Reading an antibody interface on a Campylobacterales HDOD domain-containing protein

The antibody Fv covers a largely helical surface of this HDOD domain-containing protein from Campylobacterales, where charged and polar side chains mingle with nonpolar patches and a short loop. All structures and outcomes here are computed predictions, with no experiment behind them.

Target sequence: MQEYLTNTINTFNEDSKINKIVYNIITVIKTTHDYESAINLIKQNNIKLEDIVSRSIRLPLADLIHLADLMILKKGNK

Starting antibody: VH: QVQLQQSGAELVKPGASVKLSCKASGYTFISRAMQWVKQRPGQGLEWIGEIEPFKGTTNYNQKFKGKATLTVDTSSSTAYMQLSSLTSEDSAVYYCANLGVYFSYWGQGTTLTVSS VL: DVVMTQTPLSLPVSLGDQASISCRSSQSLVLGNGEIYLHWYLQKPGQSPKLLIYKVSNRASGVPDRFSGSGSGTDFTLKISRVEAEDLGVYFCSQLLNERWTFGGGTKLEIK

This is the structural model for those sequences.
Amino acid sequence: MQEYLTNTINTFNEDSKINKIVYNIITVIKTTHDYESAINLIKQNNIKLEDIVSRSIRLPLADLIHLADLMILKKGNK
Amino acid sequence: QVQLQQSGAELVKPGASVKLSCKASGYTFISRAMQWVKQRPGQGLEWIGEIEPFKGTTNYNQKFKGKATLTVDTSSSTAYMQLSSLTSEDSAVYYCANLGVYFSYWGQGTTLTVSS
Amino acid sequence: DVVMTQTPLSLPVSLGDQASISCRSSQSLVLGNGEIYLHWYLQKPGQSPKLLIYKVSNRASGVPDRFSGSGSGTDFTLKISRVEAEDLGVYFCSQLLNERWTFGGGTKLEIK
Repeated sequence: MQEYLTNTINTFNEDSKINKIVYNIITVIKTTHDYESAINLIKQNNIKLEDIVSRSIRLPLADLIHLADLMILKKGNK
Repeated sequence: QVQLQQSGAELVKPGASVKLSCKASGYTFISRAMQWVKQRPGQGLEWIGEIEPFKGTTNYNQKFKGKATLTVDTSSSTAYMQLSSLTSEDSAVYYCANLGVYFSYWGQGTTLTVSS
Repeated sequence: DVVMTQTPLSLPVSLGDQASISCRSSQSLVLGNGEIYLHWYLQKPGQSPKLLIYKVSNRASGVPDRFSGSGSGTDFTLKISRVEAEDLGVYFCSQLLNERWTFGGGTKLEIK
């Protein structure tokens, strides 16, 4: 029982941290259309594309697809 | 190194149109919006608008709707601004720029002189 | 649109003096995520503008530490602790609230 509660609290805290970072990334895209800076923030914070997709209700679908395409391109250049 | 190379100075007559160009290199052209900025002597910087080159979507300052038309050619990594129905108030230096949260890259500017 | 008001319009100084430039916005620049996209640029004579300070207080690459920015809400300040000859030019603040860039009117830094 206590181990389950501890794990649930830790998961919630990690989700809150990821939410803050992802919303910053989305704001950079929406305000400047600067996908380079957004991708750098993703890399610096080890954000997964799935974390962005799950939180991207505020980002138009075309912008999300463009981000995903650019991340694939840059990963291939890694 | 990001470079924005703008077309040369223009001398045009009132009522004409002109198309200014901005060739980008040193970054993935479709990954950044291109902004255009006007600077008249003795006046500050005025943001004209931007074009997002992946979708071709434009966002104009209301003052420049009908005056400026922004386009891109992604195959040549070049942005364009057409200015129509020119008057002496359009005489200025025009910049293309990548304006971001963490950086800015500016072209060298194009001087437009509208003179009869 | 967000109006950016800079003061002074002209700032004559002696080399080695401290300079202070004010930028005031017509509305708060604090975004929902707590970020403030208030930037400072220097345009030296005959050159295009160059970024000095981004997000209120962060120096851009290669900018000397004698430049500092501060402020929040609607009131922002750029300080130069010891003015040097290469600091001459016009300083602009900028913001991009609502996906629209607006600039302050500029402050010309000049030697007495």

Numbering runs sequentially along each chain. Antibody residues are marked heavy-chain or light-chain; the others belong to the target. Each variant is built on and compared with the incumbent, the best design so far.

In which direction does heavy-chain S31D shift predicted affinity?

Result: Downward; affinity likely drops. In CDR-H1, heavy-chain Ser31 hydrogen-bonds to Glu36, rests against Leu70 and pairs backbones with Tyr35. The variant cannot be placed reliably, but aspartate would plausibly repel Glu36. The starting design stays.

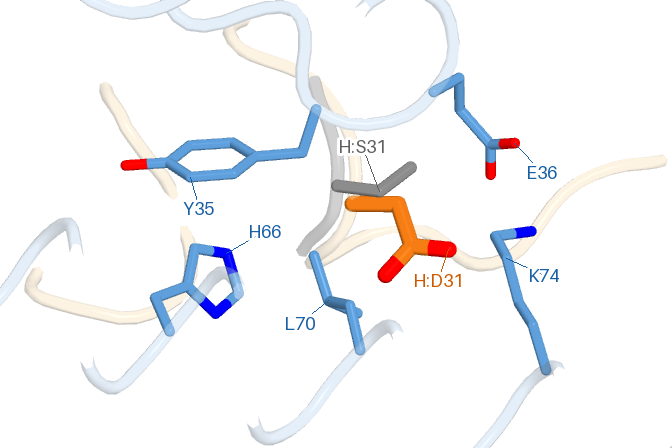
Heavy-chain S31D overlaid on the earlier pose near Tyr35, Glu36 and Leu70, with the old side chain gray, the new one orange and target residues blue. Here and below, any dashes link polar atoms that lie close in one sampled model; the discussion ignores those that don't recur across predictions.

True or false: heavy-chain T28N is predicted to outperform the incumbent.

Result: False, it is expected to underperform. Heavy-chain Thr28, also in CDR-H1, only grazes Glu36, Leu70 and Lys74, and the variant has no dependable pose. Such light contacts leave the drop unexplained. Threonine stays.

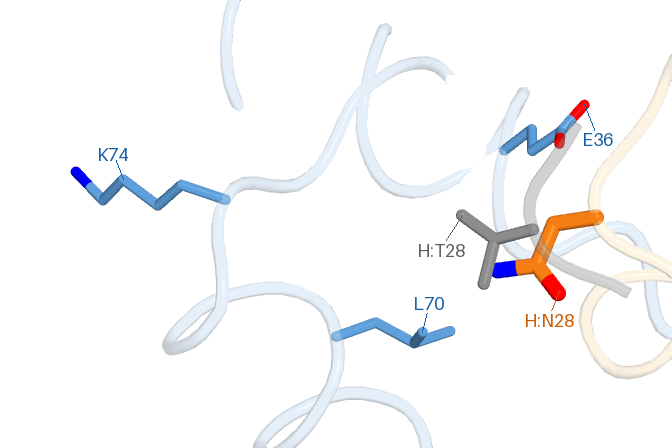
Heavy-chain T28N near Glu36, Leu70 and Lys74.

Is heavy-chain Y102F a help, a hindrance or neither for predicted binding?

Result: A hindrance. Heavy-chain Tyr102 in CDR-H3 lies against Leu41. Phenylalanine keeps the ring, yet the variant's placement is uncertain, suggesting that the hydroxyl matters. Tyrosine is kept.

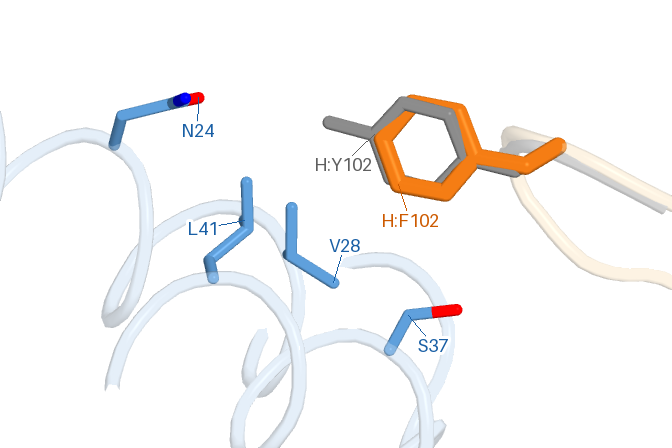
Heavy-chain Y102F overlaid on the earlier pose near Asn24, Val28, Ser37 and Leu41.

For modelled binding, is heavy-chain I30T an upgrade or a downgrade?

Result: A large upgrade. Heavy-chain Ile30 in CDR-H1 leans on His66 and Leu70. Threonine gives up that packing but keeps the backbone hydrogen bond to His66, while heavy-chain Thr28 settles against Leu70. A smaller, polar side chain may let the loop seat better. This variant becomes the incumbent.

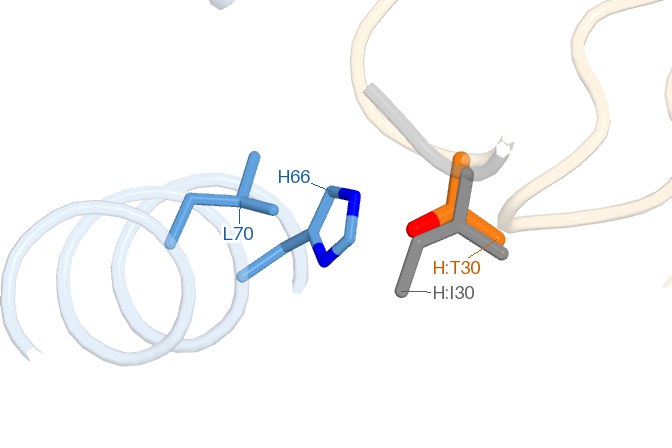
Heavy-chain I30T beside His66 and Leu70.

Which way does heavy-chain A33G move predicted affinity?

Result: Neither direction; affinity is likely about unchanged. Heavy-chain Ala33 in CDR-H1 pairs backbones with His33 in the target's loop. Glycine extends the pairing to Thr32, perhaps because losing the methyl allows a closer approach, and light-chain Trp101 also reaches Thr32. The added contacts bring no clear benefit, so the incumbent stands.

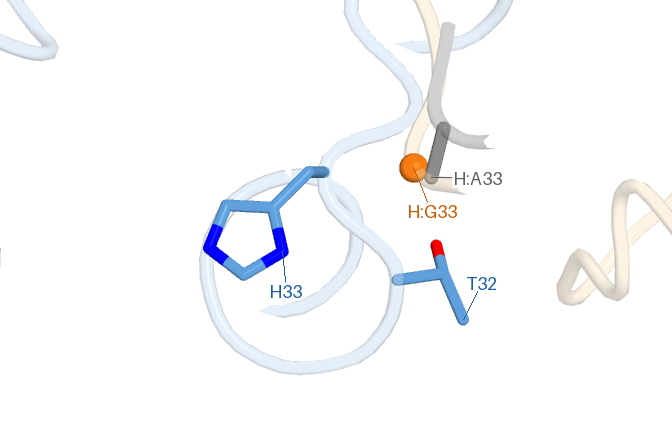
Heavy-chain A33G beside Thr32 and His33.

True or false: heavy-chain S31F would beat the incumbent in modelled binding.

Result: False, it is predicted to fall far behind. No trustworthy pose emerges. A bulky ring cannot reproduce serine's hydrogen bond to Glu36 and probably crowds the backbone pairing with Tyr35. Serine stays.

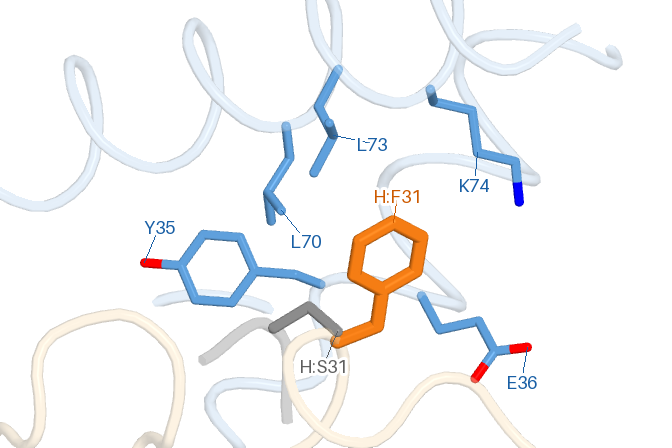
Heavy-chain S31F near Tyr35, Glu36, Leu70 and Leu73.

What is your verdict on heavy-chain Y27E for predicted binding: help, hindrance or neither?

Result: A major hindrance. Heavy-chain Tyr27 in CDR-H1 just brushes Glu36. Glutamate forms a salt bridge with Lys74 but brings negative charge close to Glu36. Heavy-chain Tyr102 also loses a hydrogen bond to Asn24, and light-chain Tyr37 leaves Thr27. Repulsion and these losses apparently outweigh the bridge, and the mutation is dropped.

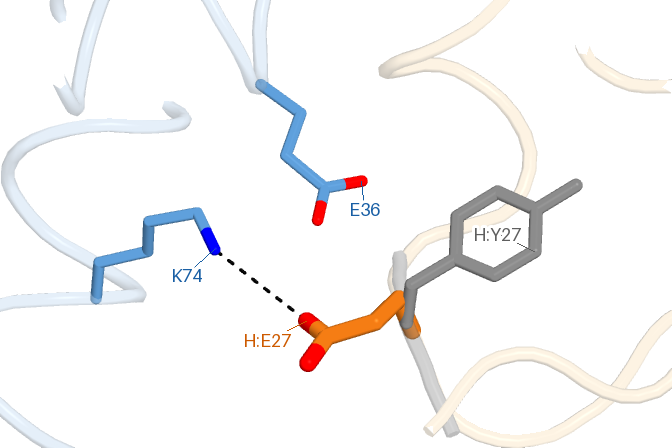
Heavy-chain Y27E near Glu36 and Lys74.

Are heavy-chain A33G and E52D with light-chain E99G a predicted upgrade or downgrade?

Result: An upgrade. Heavy-chain Gly33 again pairs with Thr32 and His33. In CDR-H2, the shorter heavy-chain Asp52 adds a hydrogen bond to His33, which glutamate only leaned on. In CDR-L3, light-chain Gly99 removes a charge that skimmed Lys30, Thr31 and His33. Heavy-chain Arg32 loses its salt bridge with Asp34, and light-chain Trp101 meets Thr32 as light-chain Leu96 withdraws. A33G alone was a tie, so no single mutation can be credited. All three carry forward.

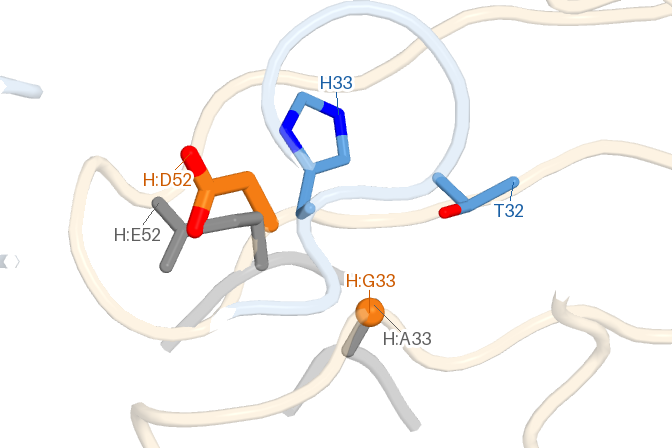
Heavy-chain A33G and E52D beside Thr32 and His33.

In which direction does heavy-chain L99A shift computed affinity?

Result: Neither; affinity likely holds about steady. Heavy-chain Leu99 in CDR-H3 hardly reaches Thr32, whereas alanine makes a backbone hydrogen bond to it. Light-chain Tyr37 and Leu96 gain packing, but light-chain Trp101 loses Thr32. The exchanges seem to cancel, and leucine remains.

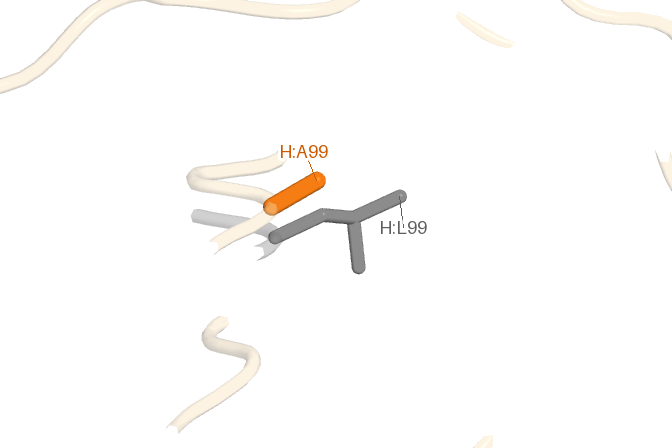
Heavy-chain L99A, with no target residue close enough to be drawn.

True or false: heavy-chain D52Q and F103L with light-chain E35N are predicted to outperform the incumbent.

Result: False, they are expected to underperform badly. Heavy-chain Gln52 preserves the His33 contacts, and heavy-chain Leu103 in CDR-H3 presses against Asp34, which phenylalanine only grazed. In CDR-L1, light-chain Asn35 forfeits glutamate's salt bridge with Lys20 and most of its contact with Asn24. That loss is a plausible cause, though the mutations are not separated. None is kept.

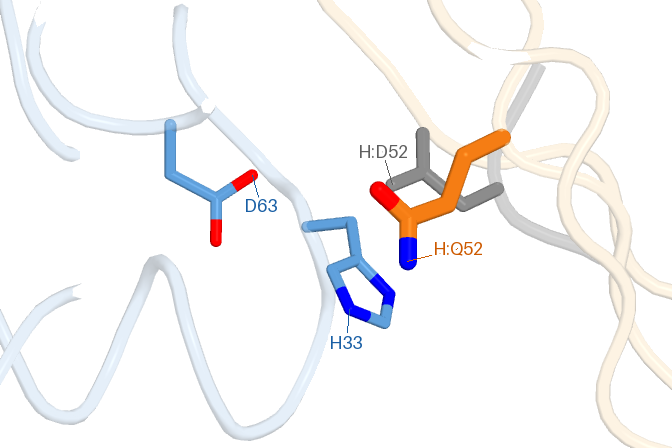
Heavy-chain D52Q near His33 and Asp63.

Does light-chain E35K help predicted binding, hinder it or do neither?

Result: It hinders it severely. The variant has no reliable placement. Lysine replaces the acidic partner of Lys20 with a like charge, probably turning attraction into repulsion. Glutamate stays.

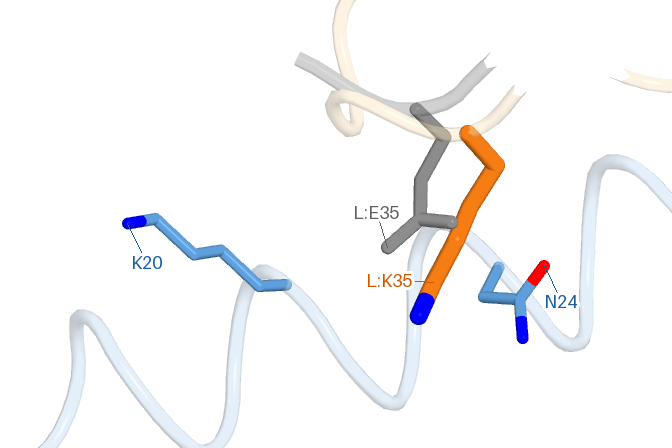
Light-chain E35K near Lys20 and Asn24.

For modelled binding, are heavy-chain T28R, S31F and V101A together an upgrade or a downgrade?

Result: A steep downgrade. The original side chains meet Leu70, Glu36 and, from CDR-H3, Val28, respectively; the variant's contacts cannot be established. S31F already fared very poorly alone and may be enough to explain this, so little is learned about the other two. The incumbent holds.

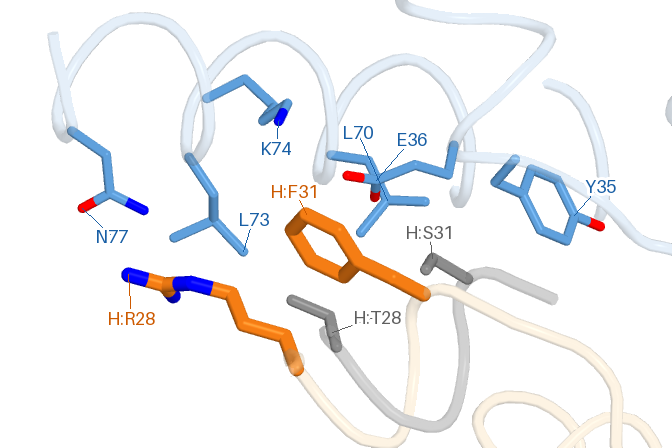
Heavy-chain S31F and T28R near Tyr35, Glu36, Leu70 and Lys74.

Which way does light-chain G32S move predicted affinity?

Result: Neither direction; it likely stays about the same. Glycine and serine both only skim Tyr23, although light-chain Leu96 regains contact with Thr31. This CDR-L1 position seems peripheral enough to tolerate a small addition. Glycine is retained.

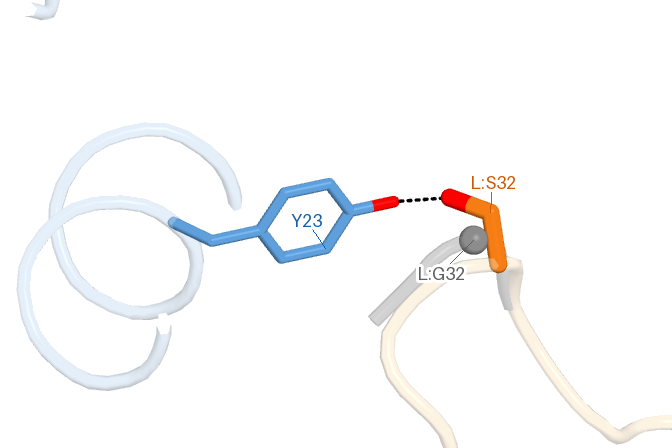
Light-chain G32S near Tyr23.

True or false: heavy-chain S31V would surpass the incumbent in computed binding.

Result: False, it is predicted to do far worse. Valine keeps the Leu70 contact and Tyr35 backbone pairing but loses serine's side-chain and backbone hydrogen bonds to Glu36. Heavy-chain Thr30 also loses its bond to His66, and heavy-chain Asp52 nears the like-charged Asp63. Together with the aspartate and phenylalanine results, this suggests a need for a small, neutral hydrogen-bond donor. Serine stays.

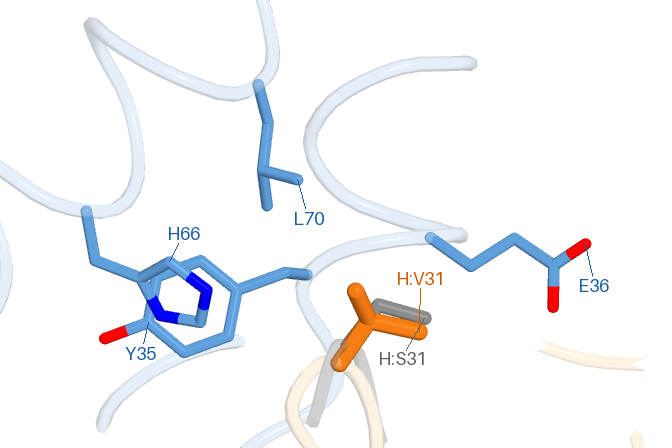
Heavy-chain S31V near Tyr35, Glu36, His66 and Leu70.

What is your verdict on heavy-chain F54R and Y102F with light-chain Y37F: a predicted help, hindrance or neither?

Result: A hindrance. Heavy-chain Arg54 in CDR-H2 keeps phenylalanine's contact with His66 and adds a salt bridge with Asp63. Heavy-chain Phe102 holds Leu41 but trades Val28 for Ser37. Light-chain Phe37 in CDR-L1 still meets Thr27 but, lacking a hydroxyl, cannot hydrogen-bond to Asn24. The missing hydroxyls may outweigh the bridge, although individual effects are unresolved. The set is discarded.

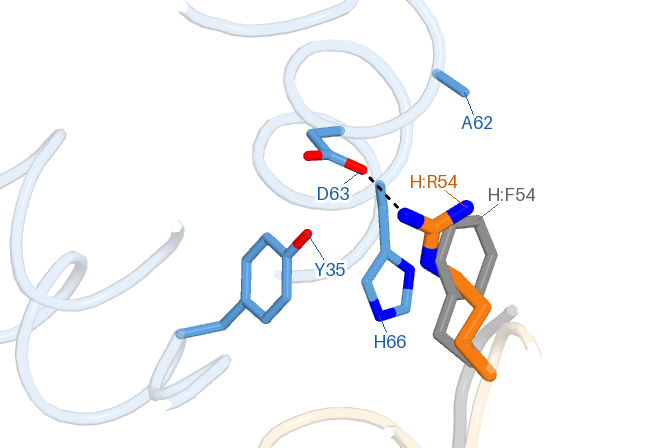
Heavy-chain F54R near Tyr35, Ala62, Asp63 and His66.

For predicted binding, is heavy-chain F103N an upgrade or a downgrade?

Result: An upgrade. Heavy-chain Phe103 grazes Asp34 and Ser37, and asparagine only the latter, so direct contacts explain little. Heavy-chain Glu50 now nestles against Thr32 and His33; removing a bulky ring may let the target's loop settle closer. This variant takes over as incumbent.

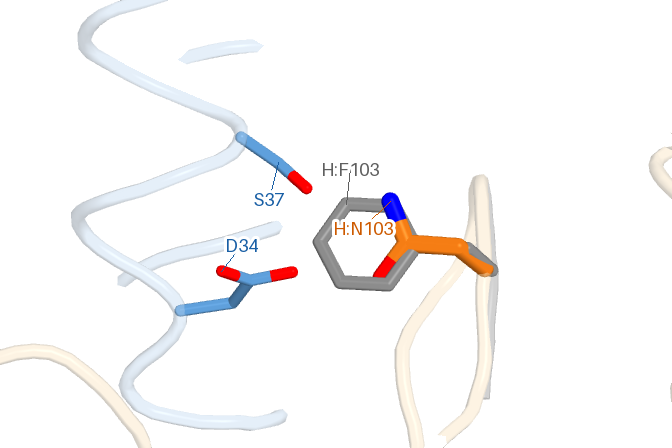
Heavy-chain F103N near Asp34 and Ser37.

In which direction does heavy-chain T28I shift predicted affinity?

Result: Neither; affinity is likely little changed. Isoleucine keeps threonine's contact with Leu70 and reaches Leu73, a natural nonpolar match, but heavy-chain Glu50 loses its packing against Thr32 and His33. The effects may offset each other. Threonine stays.

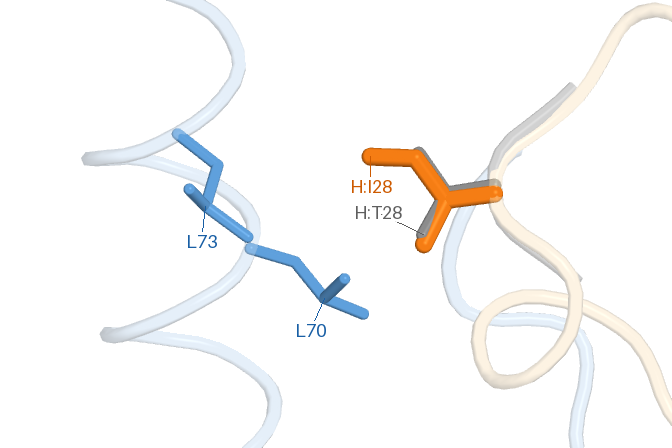
Heavy-chain T28I beside Leu70 and Leu73.

The best design overall carries heavy-chain I30T, A33G, E52D and F103N with light-chain E99G. It is predicted to bind far better than the starting design, with moderate confidence in the modelled interface.

Final sequences: VH: QVQLQQSGAELVKPGASVKLSCKASGYTFTSRGMQWVKQRPGQGLEWIGEIDPFKGTTNYNQKFKGKATLTVDTSSSTAYMQLSSLTSEDSAVYYCANLGVYNSYWGQGTTLTVSS VL: DVVMTQTPLSLPVSLGDQASISCRSSQSLVLGNGEIYLHWYLQKPGQSPKLLIYKVSNRASGVPDRFSGSGSGTDFTLKISRVEAEDLGVYFCSQLLNGRWTFGGGTKLEIK

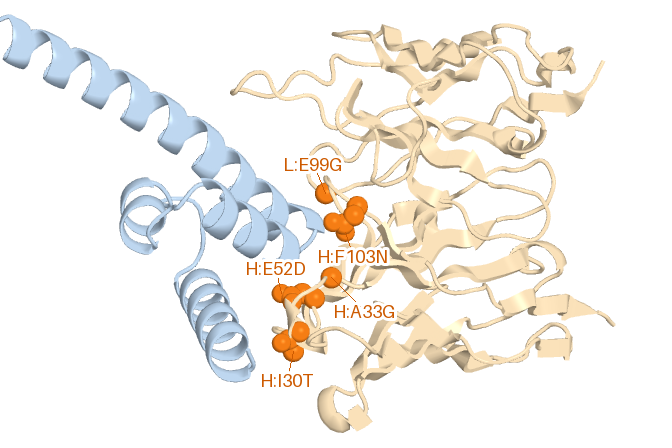
The whole final complex, with the target pale blue, the binder pale orange and side chains that differ from the start as orange spheres.

The predictions favor a CDR-H1 that lies close along the target from Thr32 to Glu36, backbone against backbone. Heavy-chain position 31 suits serine, bonding to Glu36; position 30 suits threonine, bonding to His66; and position 33 accepts glycine or alanine. Threonine or isoleucine at heavy-chain position 28 covers Leu70. Around His33, the favored design uses heavy-chain Glu50 and Asp52, and it pairs heavy-chain Arg32 with Asp34 and heavy-chain Lys55 with Asp63.

Elsewhere, the models favor heavy-chain Tyr102 against Val28 and Leu41, asparagine over phenylalanine at heavy-chain position 103, and an acidic light-chain position 35 facing Lys20. They also retain light-chain Tyr37, bonded to Asn24. They argue against negative charge near Glu36, positive charge beside Lys20, nonpolar replacements for heavy-chain Ser31 and removing the hydroxyl of heavy-chain Tyr102. An added salt bridge or extra packing does not by itself promise better predicted binding.